Q: What is the target?

A: It is an RlpA-like protein double-psi beta-barrel domain-containing protein from Polyporales fungi, possibly just one domain of it.

Q: The target sequence is: MRFSAVIFAALSAATFGHAQTSFTGGEATFYVPSVGSCGFTNTDADFIVAVDVATITSFPGAGDDPTANPMCGLQMVVTGPDGKSVTVTVADTCPSCAPGSVELTPAAFLQLANLEVGIIPGISWTLIESDI

The starting minibinder, 72 residues long, is: DEEEDRELERLVERILDELGLDAEDEALMKLALPIIKKRYPNPGEDREKRKEALISFGRFVKADRERRRRAQ

In silico complex, binder last:
Amino acid sequence: MRFSAVIFAALSAATFGHAQTSFTGGEATFYVPSVGSCGFTNTDADFIVAVDVATITSFPGAGDDPTANPMCGLQMVVTGPDGKSVTVTVADTCPSCAPGSVELTPAAFLQLANLEVGIIPGISWTLIESDI
Amino acid sequence: DEEEDRELERLVERILDELGLDAEDEALMKLALPIIKKRYPNPGEDREKRKEALISFGRFVKADRERRRRAQ
Repeated sequence: MRFSAVIFAALSAATFGHAQTSFTGGEATFYVPSVGSCGFTNTDADFIVAVDVATITSFPGAGDDPTANPMCGLQMVVTGPDGKSVTVTVADTCPSCAPGSVELTPAAFLQLANLEVGIIPGISWTLIESDI
Repeated sequence: DEEEDRELERLVERILDELGLDAEDEALMKLALPIIKKRYPNPGEDREKRKEALISFGRFVKADRERRRRAQ
């Protein structure tokens, strides 16, 4: 007898508090970056991530200046459904992403799947604690 | 607009030839075109940025293929 589906969903979403520090069940796609919402200039070979609007704008300390968003510059581990993972830096916002979904640079995406896949369903991500 | 699209398509062909990319790489380059145009959506204004992004992606594709070859 398993009520773990209810408890599992609530616990796995890490729904306590205001910050989303992890997420499961989203999708990853790739994109070709330049200057993102965090104000960094990036290329296809950098390891960065664009985060959905709901997550980044509700992050504690988020304000009117997207370049000052506290999520900017944090590291995130994105894990695919087969257990492969990649560590990326939050550098941008994805306006078209559903909550918990991300866009990765081609270099980062390749650590999880071939580019021809286009969309990786069932990813998870976790923010890495920073020294700062 | 139509001139810029033909220009980008000719650039894909030139990148493929100059970098020695194959049919799988061609499919990736074609996949990248709508992504680049979505990121740089304004014809004329973004003309050079689109070309720069496409060249950058072509170099990325070549480097990725060479990395895979060395790992074999």

Where do they meet?

A: The binder's second and third helices cover a largely hydrophobic site that includes target Phe30, Val32, Pro106, Leu110 and Leu115. All structures and binding effects here are predictions, and experiments might show something different. Each variant is compared with the working design, the best so far.

Q: What about histidine in place of Glu24 and valine in place of Phe60?

A: Glu24 has no steady target contact, while Phe60, in helix 3, rests against target Asp44, Ala45, Pro106, Ala107 and Leu110. The predicted effect is negative, with no reliable binding pose. Valine is probably too small to span that patch.

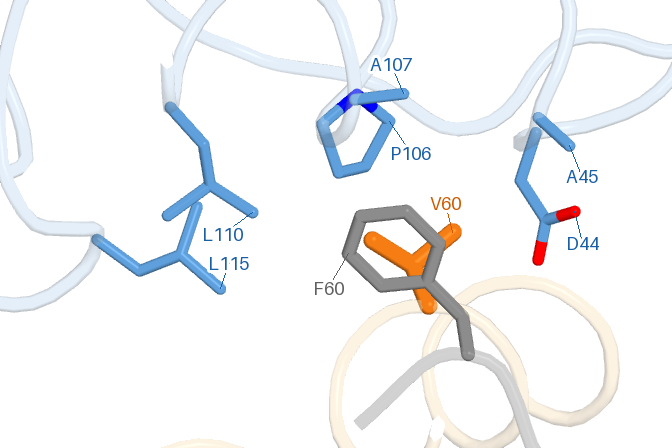
Valine (orange) in place of binder Phe60 (gray), with target residues including Ala45, Pro106 and Leu110 in blue. Only one of the repeated predictions is pictured each time, with dashes for its possible hydrogen bonds; the discussion ignores those that don't recur across predictions.

Q: And valine in place of Leu28, arginine in place of Lys38 and isoleucine in place of Phe60?

A: In helix 2, Leu28 meets target Leu115 and Glu116, and Lys38 grazes target Ser96; Phe60 covers its patch. The changes are predicted to impair binding and leave the binder's placement uncertain. Isoleucine may substitute poorly for a flat ring, though the other changes could contribute.

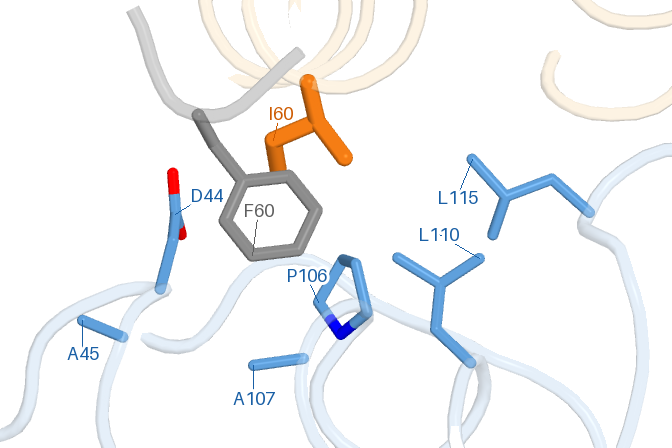
Isoleucine in place of binder Phe60, with target Ala45, Pro106 and Leu110.

Q: Proline in place of Ala53, with methionine in place of Phe57?

A: Both sit in helix 3, Ala53 against target Val32 and Phe57 against target Pro106 and Leu115. The predicted effect is negative, and no dependable pose emerges. Proline could distort the helix, and methionine gives up an aromatic face.

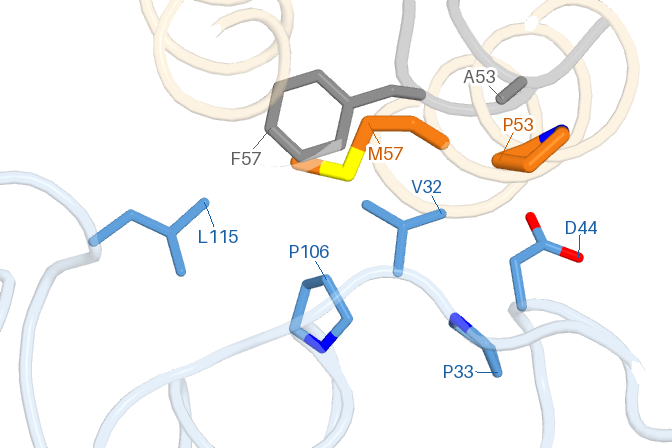
Methionine in place of binder Phe57 and proline in place of Ala53, with target Val32, Pro106 and Leu115.

Q: How about methionine in place of Leu31 and histidine in place of Arg39?

A: In helix 2, Leu31 touches target Phe30, and Arg39 has no steady partner. The predicted effect is about neutral, so neither is kept. Met31 adds target Glu116, while His39 meets target Tyr31 and hydrogen-bonds to target Glu103. Extra contacts alone need not improve a design.

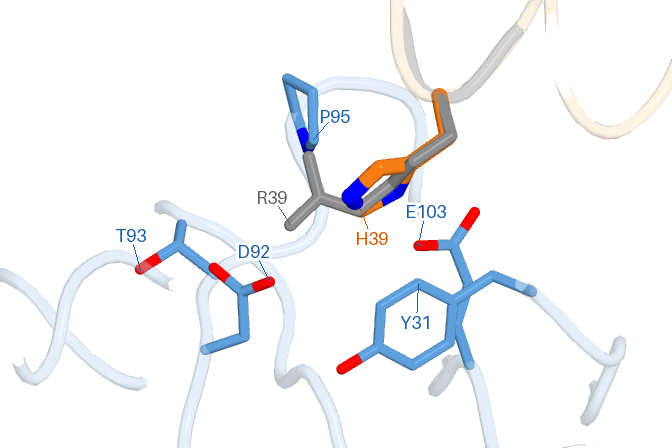
Histidine in place of binder Arg39, with target Tyr31 and Glu103, the old binder overlaid on the new pose.

Q: Proline in place of Leu28 and glycine in place of Ala53?

A: Leu28 lies against target Leu115 and Glu116, and Ala53 against target Val32. Predicted binding is essentially unchanged, and the working design stays. Pro28 retains only Leu115, and Gly53 just brushes Val32. A new salt bridge from binder Lys38 to target Glu103 may offset those losses.

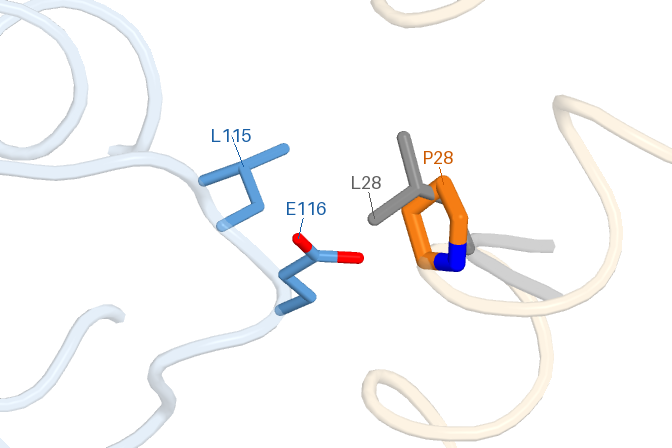
Proline in place of binder Leu28, with target Leu115 and Glu116.

Q: What of methionine in place of Ile35, tyrosine in place of Arg39 and arginine in place of Phe60?

A: Ile35, in helix 2, contacts target Phe30, Arg39 lacks a partner, and Phe60 covers the patch around target Pro106. The predicted effect is strongly negative, without a trustworthy pose. Putting a charge on that mostly nonpolar patch is one plausible cause.

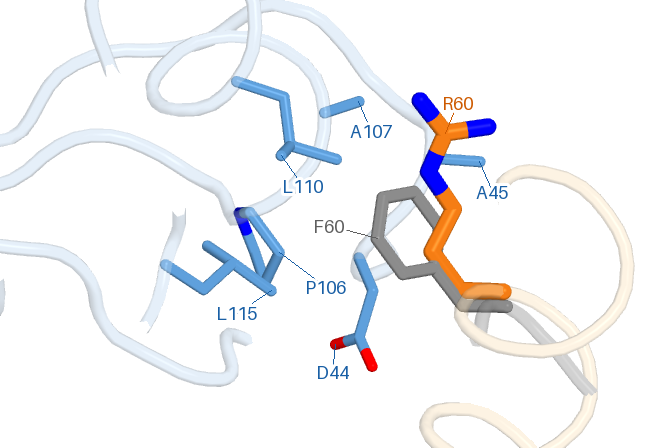
Arginine in place of binder Phe60, overlaid on the earlier pose, with target Asp44, Pro106 and Leu110.

Q: Lysine in place of Arg39 and histidine in place of Phe60?

A: Of the old residues, again only Phe60 holds the target steadily. This pair is predicted to impair binding greatly, and its placement is unresolved. Histidine keeps a ring, but perhaps one too small and polar.

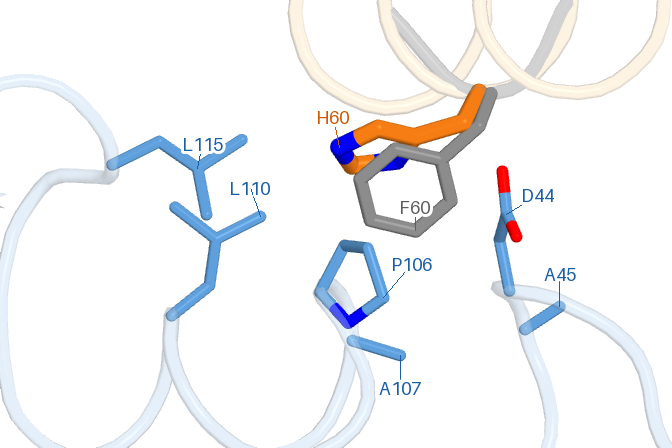
Histidine in place of binder Phe60, overlaid on the earlier pose, with target Ala45, Pro106 and Leu110.

Q: And alanine in place of Arg10 with glutamate in place of Asp64?

A: Arg10, in helix 1, makes no steady contact; Asp64, in helix 3, skims target Leu110. The predicted effect is positive, and both enter the working design. Glu64 now rests on Leu110, plausibly because its extra methylene extends its reach. Ala10 stays off the target but might favor the helix.

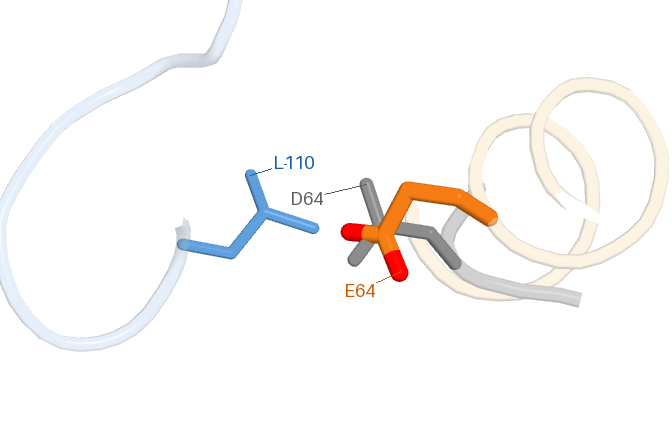
Glutamate in place of binder Asp64, with target Leu110.

Q: Arginine in place of Glu26, asparagine in place of Tyr40 and aspartate in place of Asn42?

A: Only Tyr40, in the loop after helix 2, engages the target, hydrogen-bonding to its Ser34. The variant is predicted to improve binding, and all three changes carry forward. None of the new residues makes steady contact, but binder Arg39 gains a salt bridge to target Glu103. The altered loop may let it settle there.

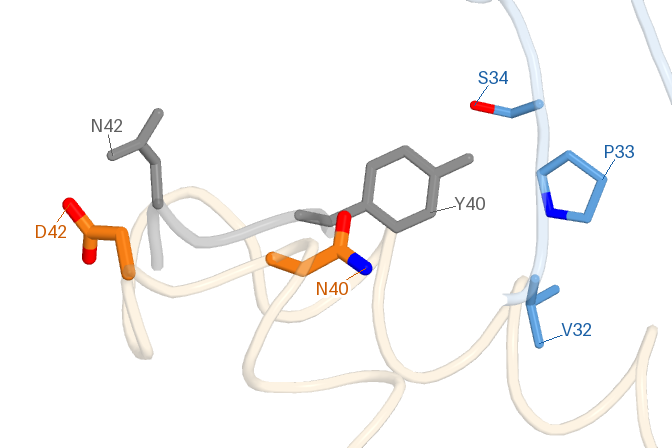
Asparagine in place of binder Tyr40 and aspartate in place of Asn42, with target Val32, Pro33 and Ser34.

Q: What about arginine in place of both Leu31 and Ser56?

A: Leu31 now lies against target Glu116, and Ser56, in helix 3, grazes target Val32 and Asp44. Here the predicted effect is negative. Arg31 and Arg56 hydrogen-bond to the target backbone at Glu116 and Pro33 respectively, but binder Leu28 loses Glu116. Accommodating bulky charges may cost more than those bonds return.

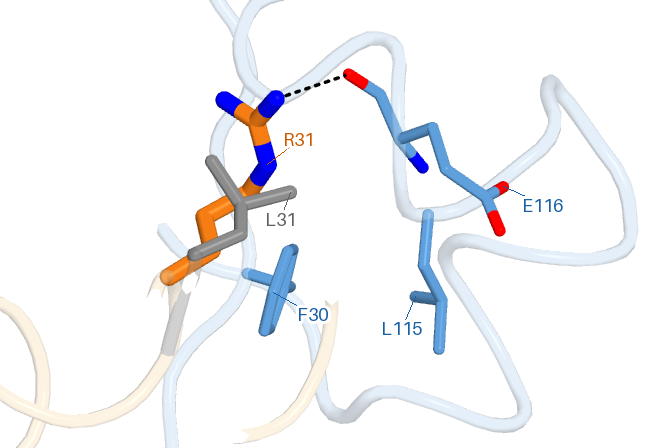
Arginine in place of binder Leu31, with target Phe30, Leu115 and Glu116.

Q: Arginine in place of Gly44 and alanine in place of Ser56?

A: Binder Gly44 is a loop residue without steady contact, and Ser56 lightly touches target Val32 and Asp44. With a positive predicted effect, this becomes the working design. Arg44 finds no partner and Ala56 only brushes target Asp44, so the contacts don't explain the gain.

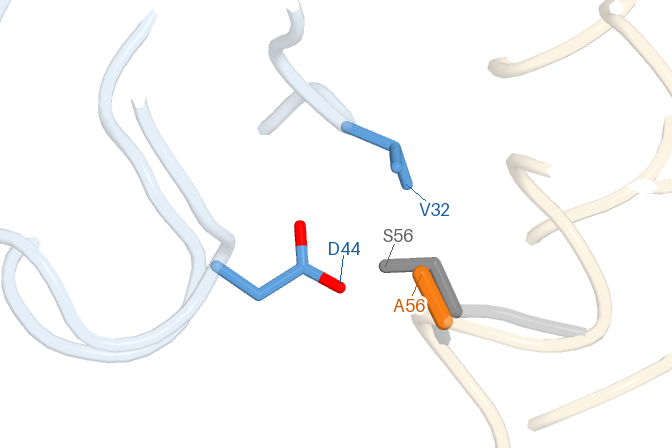
Alanine in place of binder Ser56, with target Val32 and Asp44.

Q: Isoleucine in place of Leu31, leucine in place of Ile36 and valine in place of Arg68?

A: Leu31 contacts target Phe30 and Glu116, Ile36 meets target Val32, and Arg68 skims target Leu110 and Asn114. Together the changes are predicted to impair binding. Ile31 loses Phe30, Leu36 makes only glancing contacts, and Val68 makes no steady ones. Contacts shift elsewhere too, with binder Phe57 losing its backbone hydrogen bond to target Asp44. Side-chain shape seems to matter even between isomers.

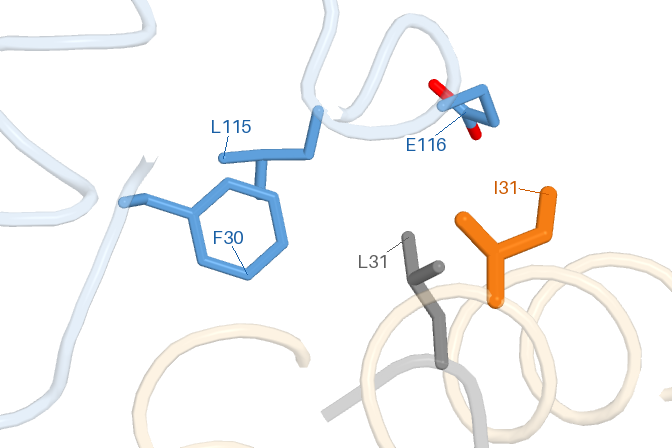
Isoleucine in place of binder Leu31, with target Phe30, Leu115 and Glu116.

Q: How about tyrosine in place of Ile36, phenylalanine in place of Arg39 and leucine in place of Glu64?

A: Ile36 touches target Val32, and Glu64 target Leu110. Arg39 by now lies against target Tyr31, forms salt bridges with target Asp92 and Glu103, and hydrogen-bonds to the backbone of target Thr93. The predicted effect is strongly negative, with no reliable pose. Phenylalanine cannot supply those polar interactions, and tyrosine may crowd Val32.

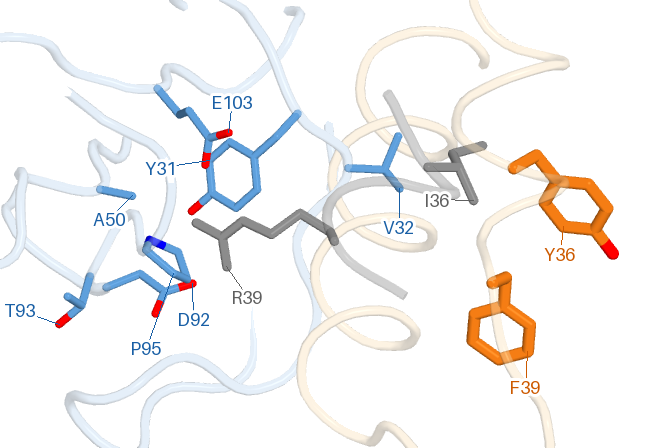
Phenylalanine in place of binder Arg39 and tyrosine in place of Ile36, overlaid on the earlier pose, with target Val32, Asp92 and Glu103.

Q: Lysine in place of Leu28 and methionine in place of Phe60?

A: Leu28 sits against target Leu115 and Glu116, and Phe60 on the patch around target Pro106. These changes are predicted to impair binding severely, leaving the pose in doubt. Flexible methionine may not replace the ring, and lysine may suit Leu115 poorly.

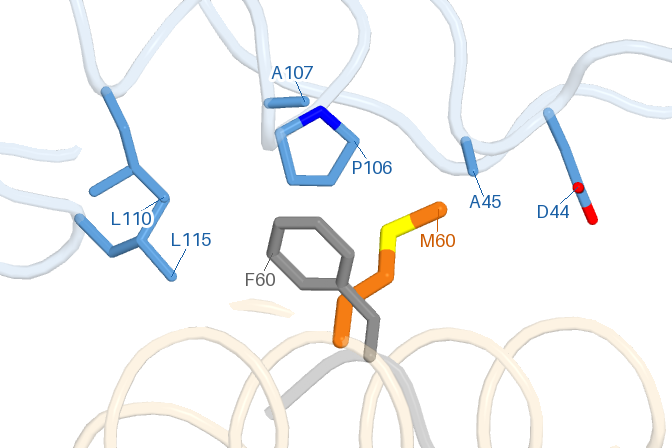
Methionine in place of binder Phe60, with target Ala45, Pro106 and Leu110.

Q: And tyrosine in place of both Arg39 and Phe60?

A: Arg39 bridges target Asp92 and Glu103, while Phe60 fills its usual patch. A large negative effect is predicted, and the binder has no settled placement. Tyr39 lacks the positive charge, and Tyr60's hydroxyl may not fit, but their shares cannot be separated.

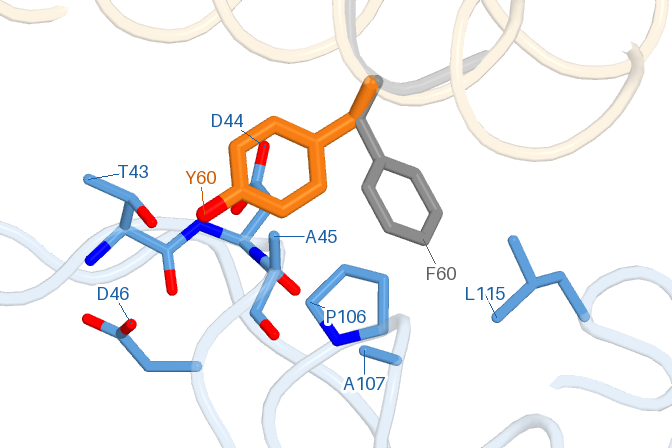
Tyrosine in place of binder Phe60, overlaid on the earlier pose, with target Asp44, Ala45 and Pro106.

Q: Leucine in place of Glu4 and lysine in place of Arg39?

A: Glu4, in helix 1, has no steady contact; Arg39 engages target Tyr31, Asp92, Thr93 and Glu103. The predicted effect is strongly negative. Lys39 keeps Tyr31 and Glu103 but loses Asp92 and Thr93, and binder Leu31 loses target Glu116. Since Leu4 remains off the target, the likelier cause is that lysine's single amine cannot match arginine's broad guanidinium group.

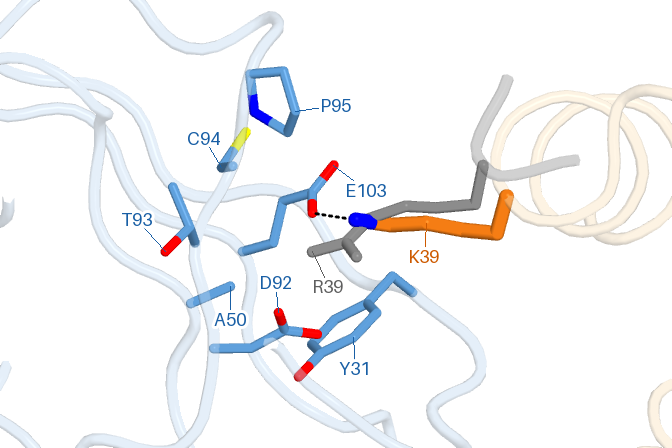
Lysine in place of binder Arg39, with target Tyr31, Asp92, Thr93 and Glu103.

Q: What of threonine in place of Lys38 and valine in place of Arg39?

A: Both old residues form salt bridges with target Glu103, and Arg39 also with target Asp92. The variant is predicted to impair binding greatly and has no dependable pose. Short, uncharged side chains presumably leave those acids unpaired.

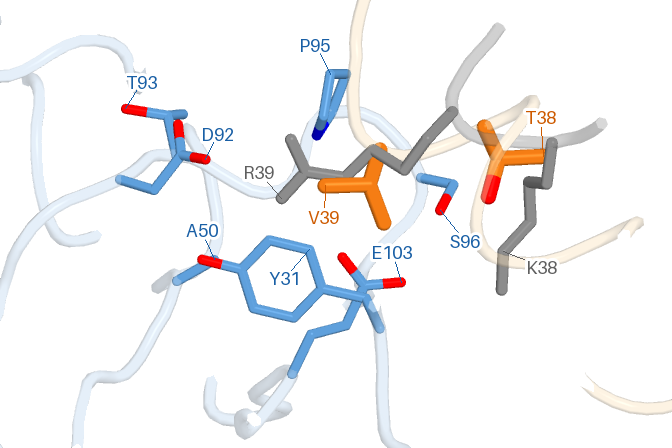
Valine in place of binder Arg39 and threonine in place of Lys38, with target Asp92 and Glu103.

Q: Tyrosine in place of Ile35 and lysine in place of Arg39?

A: Ile35 rests on target Phe30 and Tyr31, and Arg39 spans target Asp92 and Glu103. The predicted effect is strongly negative. Tyr35 trades Phe30 for target Thr29, and Lys39 holds only Asp92. Lysine again seems unable to engage both acids, though losing Phe30 may also matter.

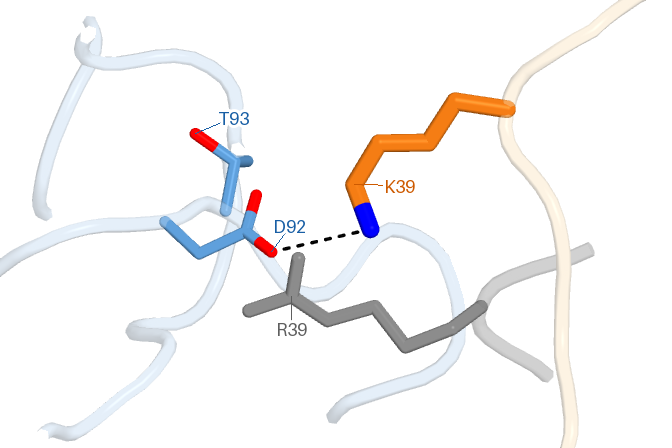
Lysine in place of binder Arg39, with target Asp92 and Thr93, the old binder overlaid on the new pose.

Q: Which design is best overall?

A: The working design carrying Ala10, Arg26, Asn40, Asp42, Arg44, Ala56 and Glu64. Together these are predicted to improve binding greatly over the start, with a confidently modelled interface. Its sequence is: DEEEDRELEALVERILDELGLDAEDRALMKLALPIIKKRNPDPREDREKRKEALIAFGRFVKAERERRRRAQ

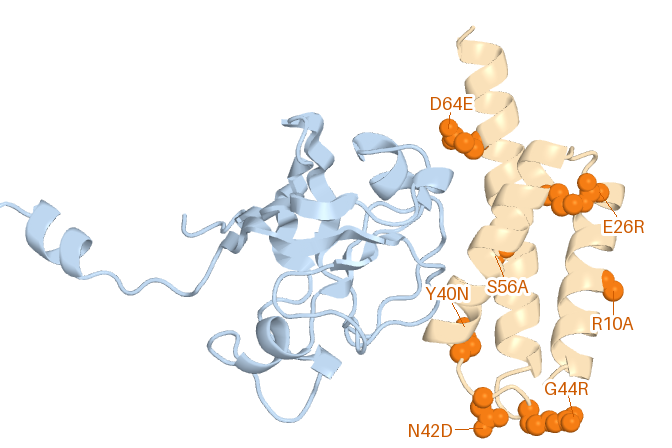
The final complex, with the target pale blue, the binder pale orange and side chains that differ from the start as orange spheres.

Q: So what does this target want from a binder?

A: The predictions favor a closely fitted hydrophobic face beside a positive anchor. On helix 3, Phe60 covers target Ala45, Pro106, Ala107 and Leu110, while Phe57 meets target Phe30, Val32, Pro106 and Leu115. Small Ala53 and Ala56 flank them, and Glu64 reaches target Leu110. On helix 2, aliphatic Leu28, Leu31, Ile35 and Ile36 cover target Phe30, Tyr31, Val32, Leu115 and Glu116, with some latitude at binder positions 28 and 31. Arg39 anchors the binder to target Asp92 and Glu103, supported by binder Lys38.

The predictions disfavor replacing Phe60, or replacing Arg39 once it spans both acids, even with lysine. They also disfavor the variants with arginines at 31 and 56, tyrosine at 35 or 36, or proline at 53. Because the changes come in groups, the recurring patterns at binder positions 39 and 60 are the firmest guide.